# Side-chain swaps in a nanobody against a KEOPS complex subunit

An aspartate set among the leucines and serines of a helical surface marked the site studied here. The target was a subunit of the KEOPS complex from Candidatus Bathyarchaeota, and the binder was a nanobody (VHH). Nothing here was measured: all structures and outcomes were predicted.

Target sequence: MKVEGKIEVKFRDGRVAEAVVRAVSPDNKPAPEGVTVETWRSRRKLLGLIKCSRGVETFLSTLDDLLSSVQTAERALEMLKGEARKG

Starting nanobody: EVQVVESGGGLVQPGGSLRLSCAASGFTSTNPMGLLGWYRQAPGNQHERVAIISRYGQTDYPDSVKGRFTISRDNAKNTGYLQMNSLKSEDTAVYYCATGAAMSASDGIDYWGQGTQVTVSS

Here is the predicted structure of the unmutated complex.
């Protein structure tokens, strides 16, 4: 009942990737029992490793939470610069 | 409150196809539907997961149905579907849709429908 998964999310900008990795850090959101989540940046990518001993449902729920957090962080960064920088 | 209702079960010949539907209600924009799964139970057996799909579209299937069953979802409608092809007598069971809120429990499955019967028989 051990499940491992890797994810990779690509951004256009390494600074955005670093900011998103910092925002979704495990220190900001504790993992459920039986689950470890590691995230890091490689160039313009967020990389993640999820290890889960509780089963597929918990693994997928954890993956969804991570992806949701990434999406939220990316949107927050766009708000900070969207009207002045890109708009 | 969250409610889950399955439909689409019935009697089908071996080799045939069925498409099950799952309608969920009670989720909100701030607490949307998370995982959605299909589980089955034949008499005398425990529930068996046959498909699960995450909010972001990741799926998992046991070997017993892989390649024959396809789960999908429509997040705008809070619905899920199970396309079952190449059905075998071993697929005869009550099929349950189960789901949970994205923001709730760590295992992500909290709400179950009452089930729909699928019978594969010649």
């Amino acid at each position: 009942m051990k499940v491992e998964g890797k994810i990779e999310v690509k951004f256009r900008d390494g600074r955005v990737a670093e900011a998103v990795v910092r925002a979704v850090s495990p220190d900001n959101k504790p993992a459920p029992e039986g689950v470890t989540v590691e995230t890091w940046r490689s160039r313009r990518k967020l990389l993640g490793l999820i290890k889960c001993s509780r089963g597929v449902e918990t693994f997928l729920s954890t993956l969804d939470d991570l992806l949701s957090s990434v999406q939220t962080a990316e949107r927050a960064l766009e708000m900070l610069k969207g009207e002045a920088r890109k708009g | 409150e969250v409610q889950v209702v399955e439909s689409g079960g019935g009697l089908v010949q071996p080799g045939g196809s069925l498409r099950l539907s799952c309608a969920a209600s009670g989720f909100t924009s701030t607490n949307p539907m998370g995982l959605l799964g299909w589980y089955r139970q034949a008499p005398g057996n425990q529930h068996e997961r046959v498909a699960i799909i995450s909010r972001y579209g990741q799926t998992d299937y046991p070997d017993s149905v892989k390649g024959r069953f396809t789960i999908s979802r429509d997040n705008a409608k809070n619905t899920g579907y199970l396309q079952m092809n190449s059905l075998k007598s071993e697929d005869t069971a009550v099929y349950y849709c189960a789901t949970g809120a994205a923001m709730s429990a760590s295992d992500g499955i909290d709400y179950w429908g009452q089930g729909t019967q699928v019978t594969v028989s010649s």

Residues were numbered sequentially along each chain, without an antibody scheme. In the starting model, that aspartate, target Asp64, met Ser54, Arg55 and Tyr56 of the binder's CDR2 loop. Binder Leu35 and Ile52 lay against target Glu57 and Leu60, while framework Tyr39 and Arg49 gave Glu57 a hydrogen bond and a salt bridge, respectively. Each variant carried one swap in the binder and was compared with the template, the best design up to that point.

## 1. Aspartate 107 to serine

Changing aspartate 107 to serine in CDR3 made no appreciable difference to the calculation. Both side chains only grazed target Glu57, Thr58 and Ser61, so there was apparently little to lose by removing the charge. The starting design remained the template.

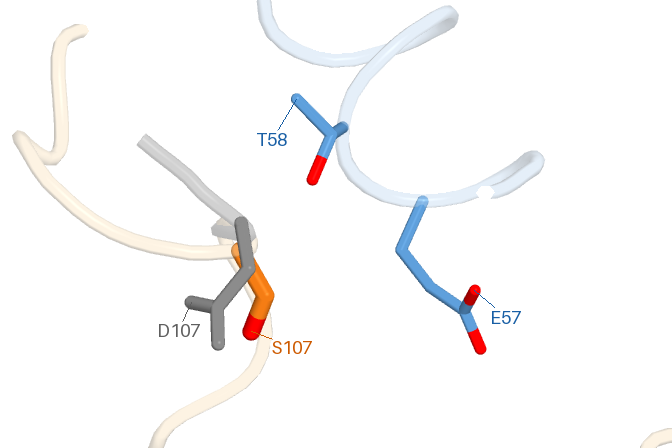
Aspartate 107 (gray) to serine (orange), with target Glu57 and Thr58 in blue. Throughout, dashed lines are the polar contacts of just the one model drawn; some don't hold up in repeat predictions, and the text doesn't count them.

## 2. Tyrosine 56 to isoleucine

The swap of tyrosine 56 to isoleucine in CDR2 was disfavored and was not kept. The tyrosine had rested on target Asp64, Leu67 and Ser68 and hydrogen-bonded to Gln71, whereas the variant could not be placed reliably. A short, branched side chain without a hydroxyl probably could not span the same stretch of helix.

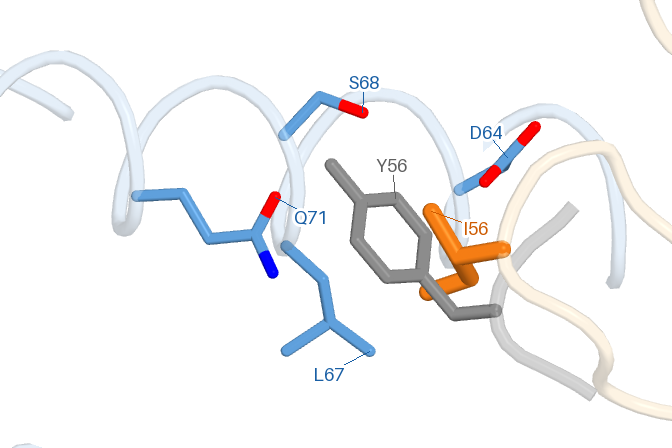
Tyrosine 56 to isoleucine, beside target Asp64, Leu67, Ser68 and Gln71.

## 3. Alanine 105 to histidine

The calculation was indifferent to the change of alanine 105 to histidine, and the template stood. Neither residue at this CDR3 position made a lasting contact with the target, which likely left the added ring with nothing to contribute.

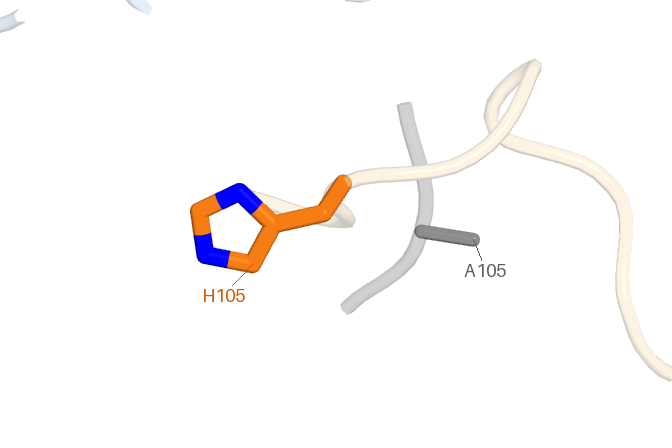
Alanine 105 to histidine, with no target residue near enough to be drawn.

## 4. Serine 54 to lysine

Serine 54 to lysine, in CDR2, was strongly disfavored. The serine had hydrogen-bonded to target Asp64, and no dependable binding geometry emerged for the variant. Lysine can pair with aspartate in principle, but it was probably too long for a position so close to the helix. Serine stayed.

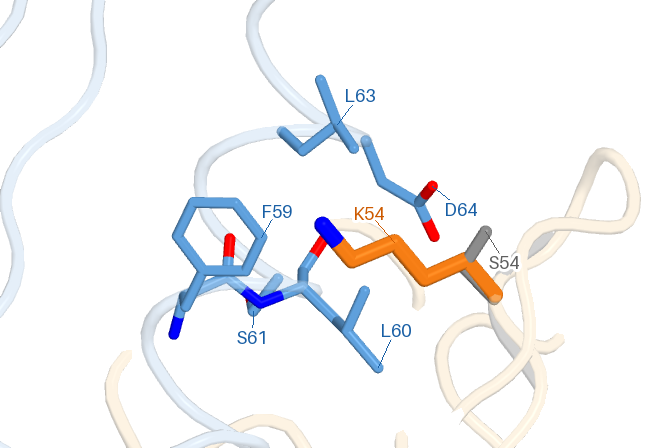
Serine 54 to lysine, overlaid on the template's pose, with target Leu60, Ser61, Leu63 and Asp64.

## 5. Glutamine 58 to methionine

The calculation favored glutamine 58 to methionine, and this variant became the template. The CDR2 glutamine had only brushed target Leu60 and Leu63, while methionine settled against Leu63 and Leu67. Trading a polar amide for a flexible, nonpolar chain of similar length plausibly suited this patch of leucines.

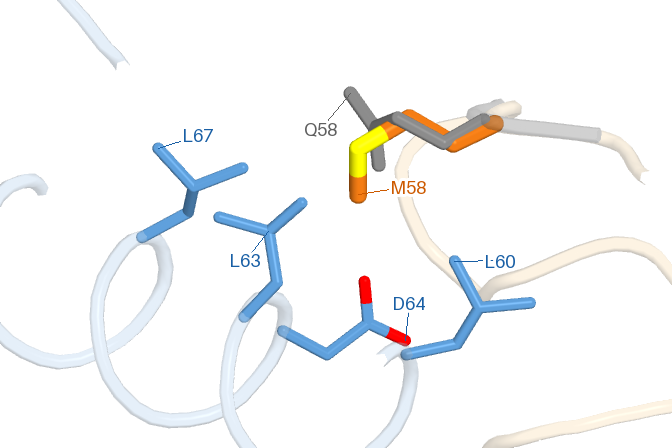
Glutamine 58 to methionine, among target Leu60, Leu63, Asp64 and Leu67.

## 6. Isoleucine 52 to tryptophan

Enlarging isoleucine 52 to tryptophan was heavily disfavored, and the swap was dropped. In CDR2, the isoleucine had fitted against target Glu57 and Leu60. The variant's placement was uncertain, which suggested that the space could not take a bulky indole, however hydrophobic.

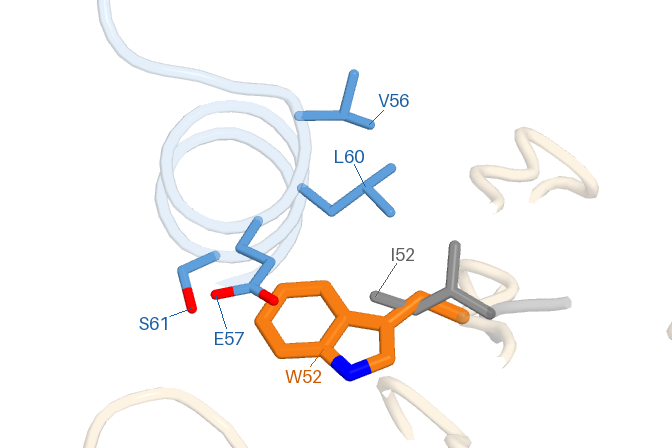
Isoleucine 52 to tryptophan, facing target Val56, Glu57, Leu60 and Ser61.

## 7. Tyrosine 56 to lysine

Tyrosine 56 to lysine was disfavored by a wide margin. The ring's contacts with target Asp64, Leu67, Ser68 and Gln71 gave way to a poorly defined complex. A positive charge near Asp64 was apparently no substitute for a broad aromatic face, and tyrosine was retained.

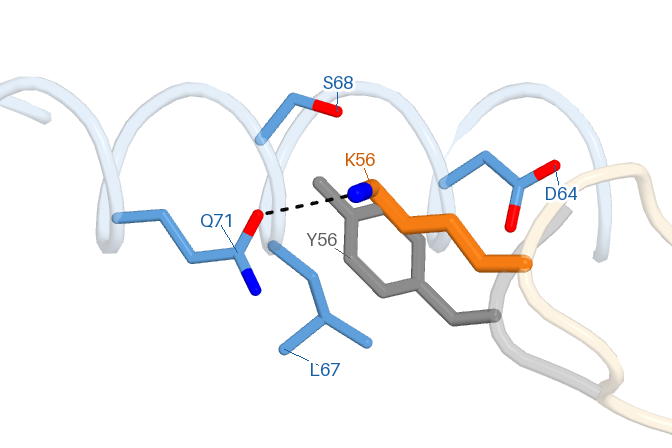
Tyrosine 56 to lysine, with target Asp64, Leu67, Ser68 and Gln71.

## 8. Leucine 35 to glycine

The calculation strongly disfavored leucine 35 to glycine in CDR1, leaving the template unchanged. Leucine had covered target Glu57, Leu60 and Ser61, and without it the nanobody found no convincing position. Deleting the side chain probably opened a cavity and may also have loosened the backbone.

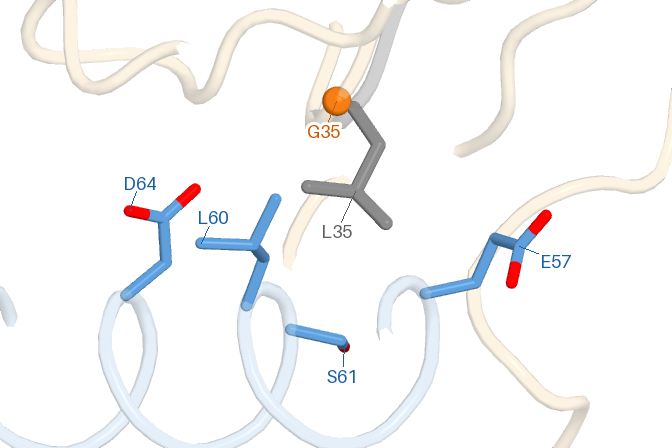
Leucine 35 to glycine, overlaid on the template's pose, with target Glu57, Leu60, Ser61 and Asp64.

## 9. Tyrosine 56 to isoleucine

Repeated on the template carrying Met58, tyrosine 56 to isoleucine was strongly disfavored and again discarded. Where tyrosine had reached from target Asp64 to Gln71, isoleucine once more gave no trustworthy arrangement. The extra packing from the nearby methionine evidently did not make the ring dispensable.

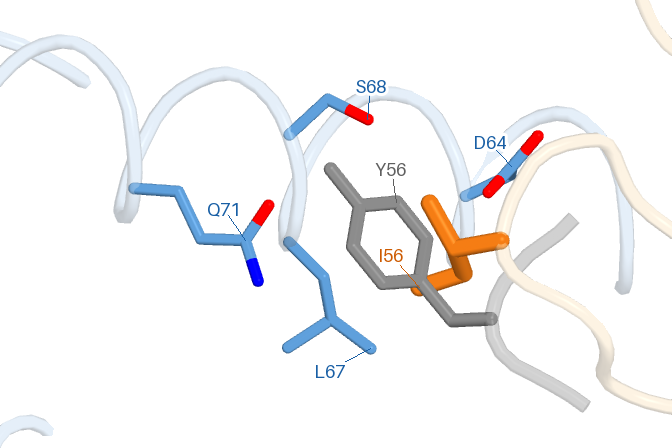
Tyrosine 56 to isoleucine, alongside target Asp64, Leu67, Ser68 and Gln71.

## 10. Glycine 100 to arginine

Glycine 100 to arginine, in CDR3, was favored and carried forward. Glycine had made no consistent contact, but arginine lay against target Ser61 and formed a salt bridge with Asp65. Its reach and charge likely let it recruit this additional acidic residue.

The contacts of CDR2 shifted as well. Binder Arg55 gained a hydrogen bond to target Ser68, and binder Tyr56 bonded to that serine's backbone and leaned on target Gln71. Binder Met58 lost its contact with target Leu67. The benefit therefore could not be assigned to the salt bridge alone.

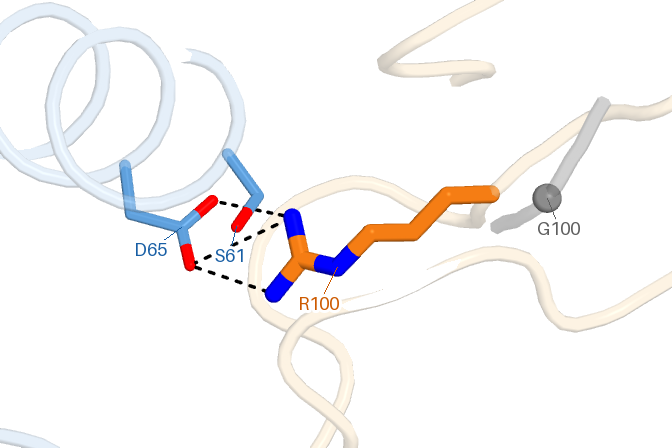
Glycine 100 to arginine, with target Ser61 and Asp65.

## 11. Aspartate 107 to tyrosine

With aspartate 107 changed to tyrosine, the variant was favored and took over as the template. By this stage the aspartate had lain against target Pro32 and Thr58, with a salt bridge to target Arg54 and a backbone hydrogen bond to Ser61. Tyrosine gave up the salt bridge, kept the rest and added packing against target Ser61 and Thr62. The wider surface covered by the ring seemed to outweigh the lost charge pair.

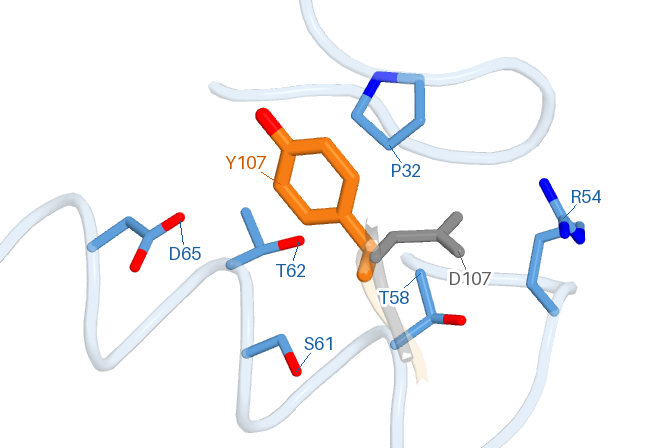
Aspartate 107 to tyrosine, among target Pro32, Arg54, Thr58, Ser61 and Thr62.

## 12. Tyrosine 56 to leucine

The calculation disfavored tyrosine 56 to leucine, so tyrosine stayed. Leucine still touched target Leu67 and made a backbone hydrogen bond to Asp64, but the packing against Asp64 and Gln71 and the hydrogen bonds to Ser68 and Gln71 were gone. A new contact between binder Ile52 and target Val56 did not compensate. An aliphatic side chain appeared to do only part of tyrosine's job.

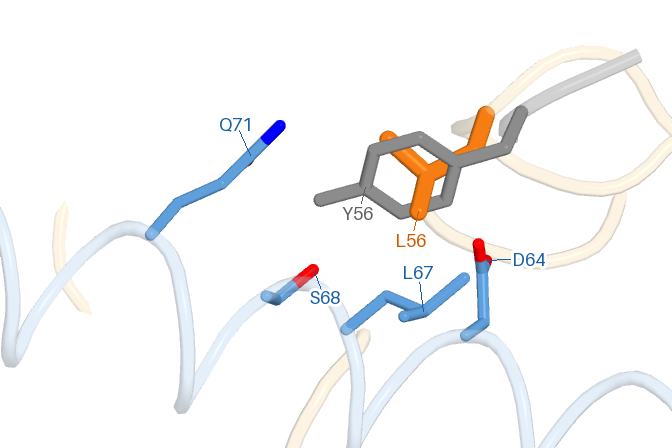
Tyrosine 56 to leucine, next to target Asp64, Leu67, Ser68 and Gln71.

## 13. Isoleucine 52 to lysine

Isoleucine 52 to lysine was sharply disfavored and set aside. Isoleucine had packed against target Glu57 and Leu60, whereas the variant had no well-defined fit. Any attraction to the glutamate was probably outweighed by the cost of burying a long, charged side chain against the leucine.

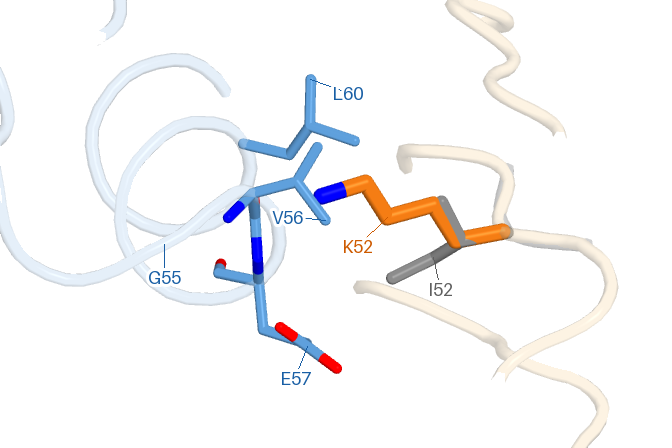
Isoleucine 52 to lysine, overlaid on the template's pose, with target Val56, Glu57 and Leu60.

## 14. Serine 54 to asparagine

Changing serine 54 to asparagine was strongly disfavored, and the template kept its serine. That residue had nestled against target Leu60 while hydrogen-bonding to Asp64, and the variant could not be positioned with confidence. Asparagine, like lysine, can donate hydrogen bonds, so lack of room was the likelier explanation for both results.

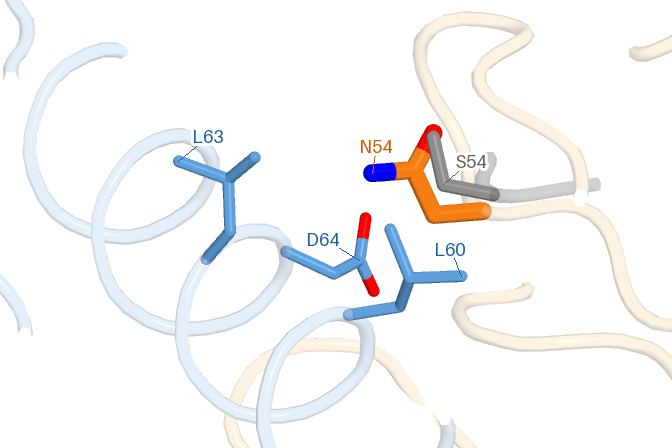
Serine 54 to asparagine, beside target Leu60, Leu63 and Asp64.

## 15. Alanine 102 to leucine

Alanine 102 to leucine, in CDR3, was favored by the calculation and entered the template. Alanine had scarcely reached target Asp65, whereas leucine rested on Asp64 and Ser68. Binder Tyr56 also gained a backbone hydrogen bond to target Asp64 and packing against Ser68. The larger side chain probably filled a gap over the helix, suggesting that polar residues can offer useful packing surface too.

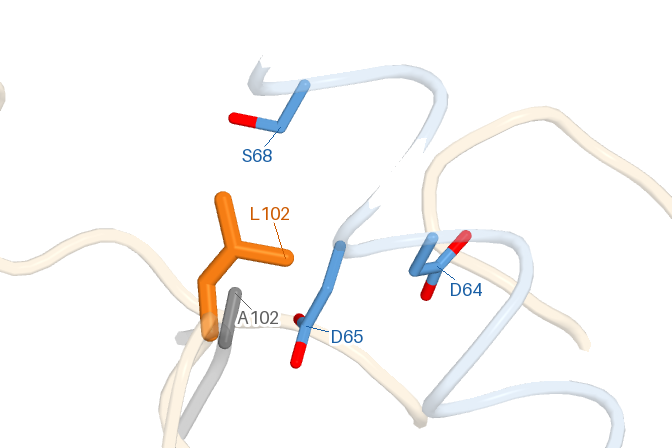
Alanine 102 to leucine, with target Asp64, Asp65 and Ser68.

## 16. Isoleucine 52 to asparagine

The calculation heavily disfavored isoleucine 52 to asparagine, which was not retained. No reliable model showed what replaced isoleucine's contacts with target Glu57 and Leu60. With bulky, charged and small polar replacements all faring badly, the position appeared to need both moderate size and nonpolar character.

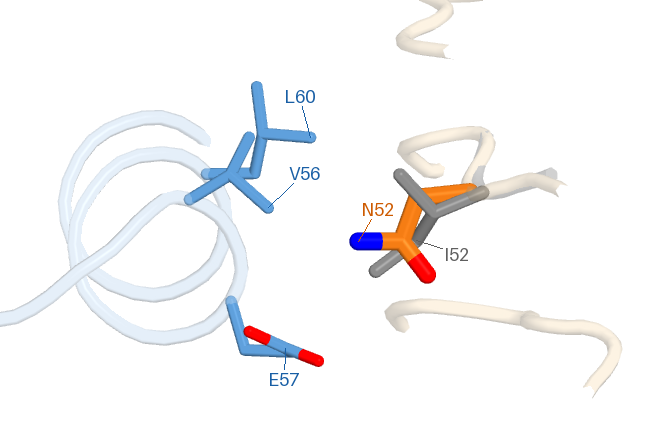
Isoleucine 52 to asparagine, overlaid on the template's pose, with target Val56, Glu57 and Leu60.

## 17. Tyrosine 107 to phenylalanine

Tyrosine 107 to phenylalanine was neither favored nor disfavored, and tyrosine remained. Both residues covered target Pro32, Ser61 and Thr62 and made the backbone hydrogen bond to Ser61. Because only the hydroxyl was removed, the result pointed to the ring as the source of the earlier gain.

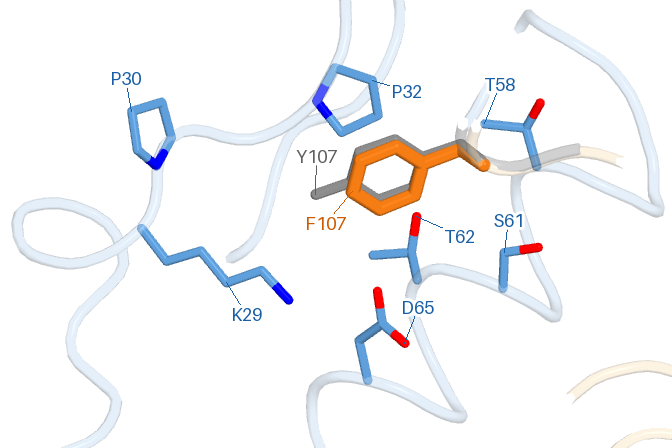
Tyrosine 107 to phenylalanine, among target Pro32, Thr58, Ser61 and Thr62.

## 18. Methionine 103 to phenylalanine

Methionine 103 to phenylalanine, in CDR3, came out level with the template and was not adopted. Either residue lay against target Asp65 and made a backbone hydrogen bond to it. The ring added a contact with target Ser68, while binder Tyr56 lost its backbone bond to target Asp64, with no evident net effect.

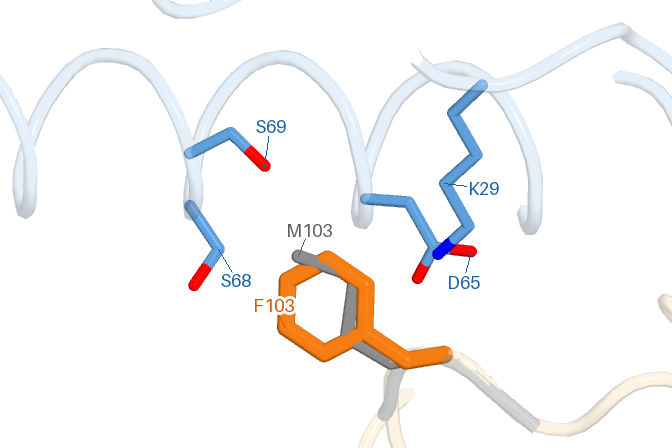
Methionine 103 to phenylalanine, near target Lys29, Asp65, Ser68 and Ser69.

## 19. Methionine 103 to histidine

Methionine 103 to histidine was neutral in the calculation, so methionine stayed. Histidine preserved the packing and backbone hydrogen bond with target Asp65, which may explain the tolerance at this position. Binder Ser54 and Tyr56 each lost a hydrogen bond to target Asp64, and the contacts did not explain why this carried no clear cost.

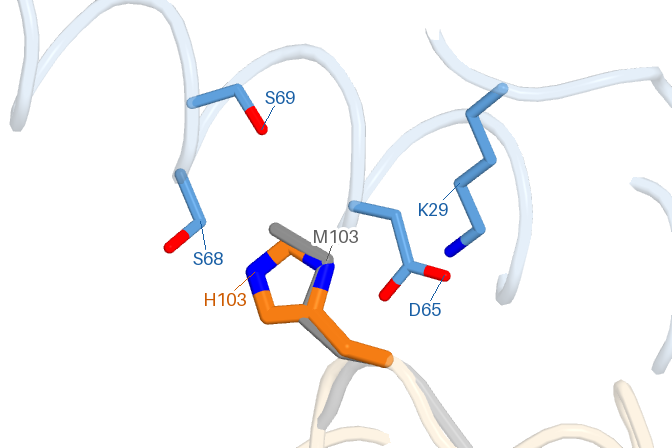
Methionine 103 to histidine, near target Lys29, Asp65, Ser68 and Ser69.

## The final design and the target's preferences

The best design overall was variant 15, which combined glutamine 58 to methionine, glycine 100 to arginine, alanine 102 to leucine and aspartate 107 to tyrosine. The calculation strongly favored it over the starting nanobody, and its interface was predicted with confidence.

Final nanobody: EVQVVESGGGLVQPGGSLRLSCAASGFTSTNPMGLLGWYRQAPGNQHERVAIISRYGMTDYPDSVKGRFTISRDNAKNTGYLQMNSLKSEDTAVYYCATRALMSASYGIDYWGQGTQVTVSS

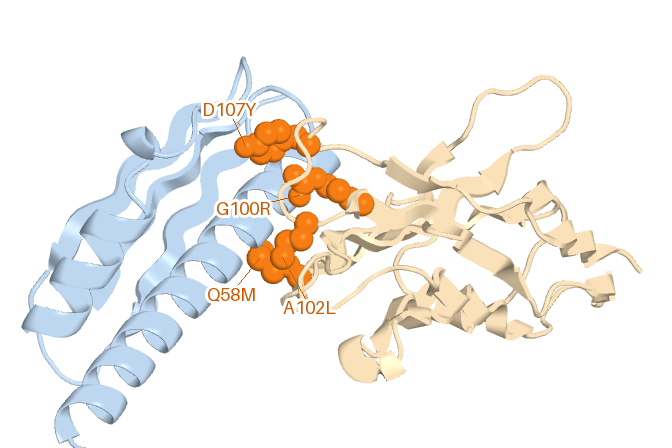
The whole final complex, with the target in pale blue, the binder in pale orange and the side chains that differ from the start as orange spheres.

The predictions favored a binder with a closely fitted core over target Glu57, Leu60 and Asp64. That meant medium-sized aliphatic side chains at binder positions 35 and 52, a small serine at 54, and a tyrosine at 56 to lie along the helix and reach target Gln71. Binder Tyr39 and Arg49 also engaged target Glu57 in the final model, although neither was varied.

Around this core, the predictions favored fuller coverage of the helical surface: a flexible nonpolar residue at binder position 58 for target Leu63, an arginine at 100 for target Asp65, a leucine at 102 over target Asp64 and Ser68, and an aromatic ring at 107 against target Pro32, Ser61 and Thr62. The swaps tried at binder positions 103 and 105 made little difference.

The changes to avoid, by the same predictions, were stripping the side chain from binder position 35, putting a bulky or polar residue at 52, enlarging 54, and replacing the ring at 56 with an aliphatic or charged chain. Although the site was acidic, lysine was strongly disfavored at all three core positions where it was tried. Added positive charge was favored only where it reached a carboxylate without replacing a side chain already in contact.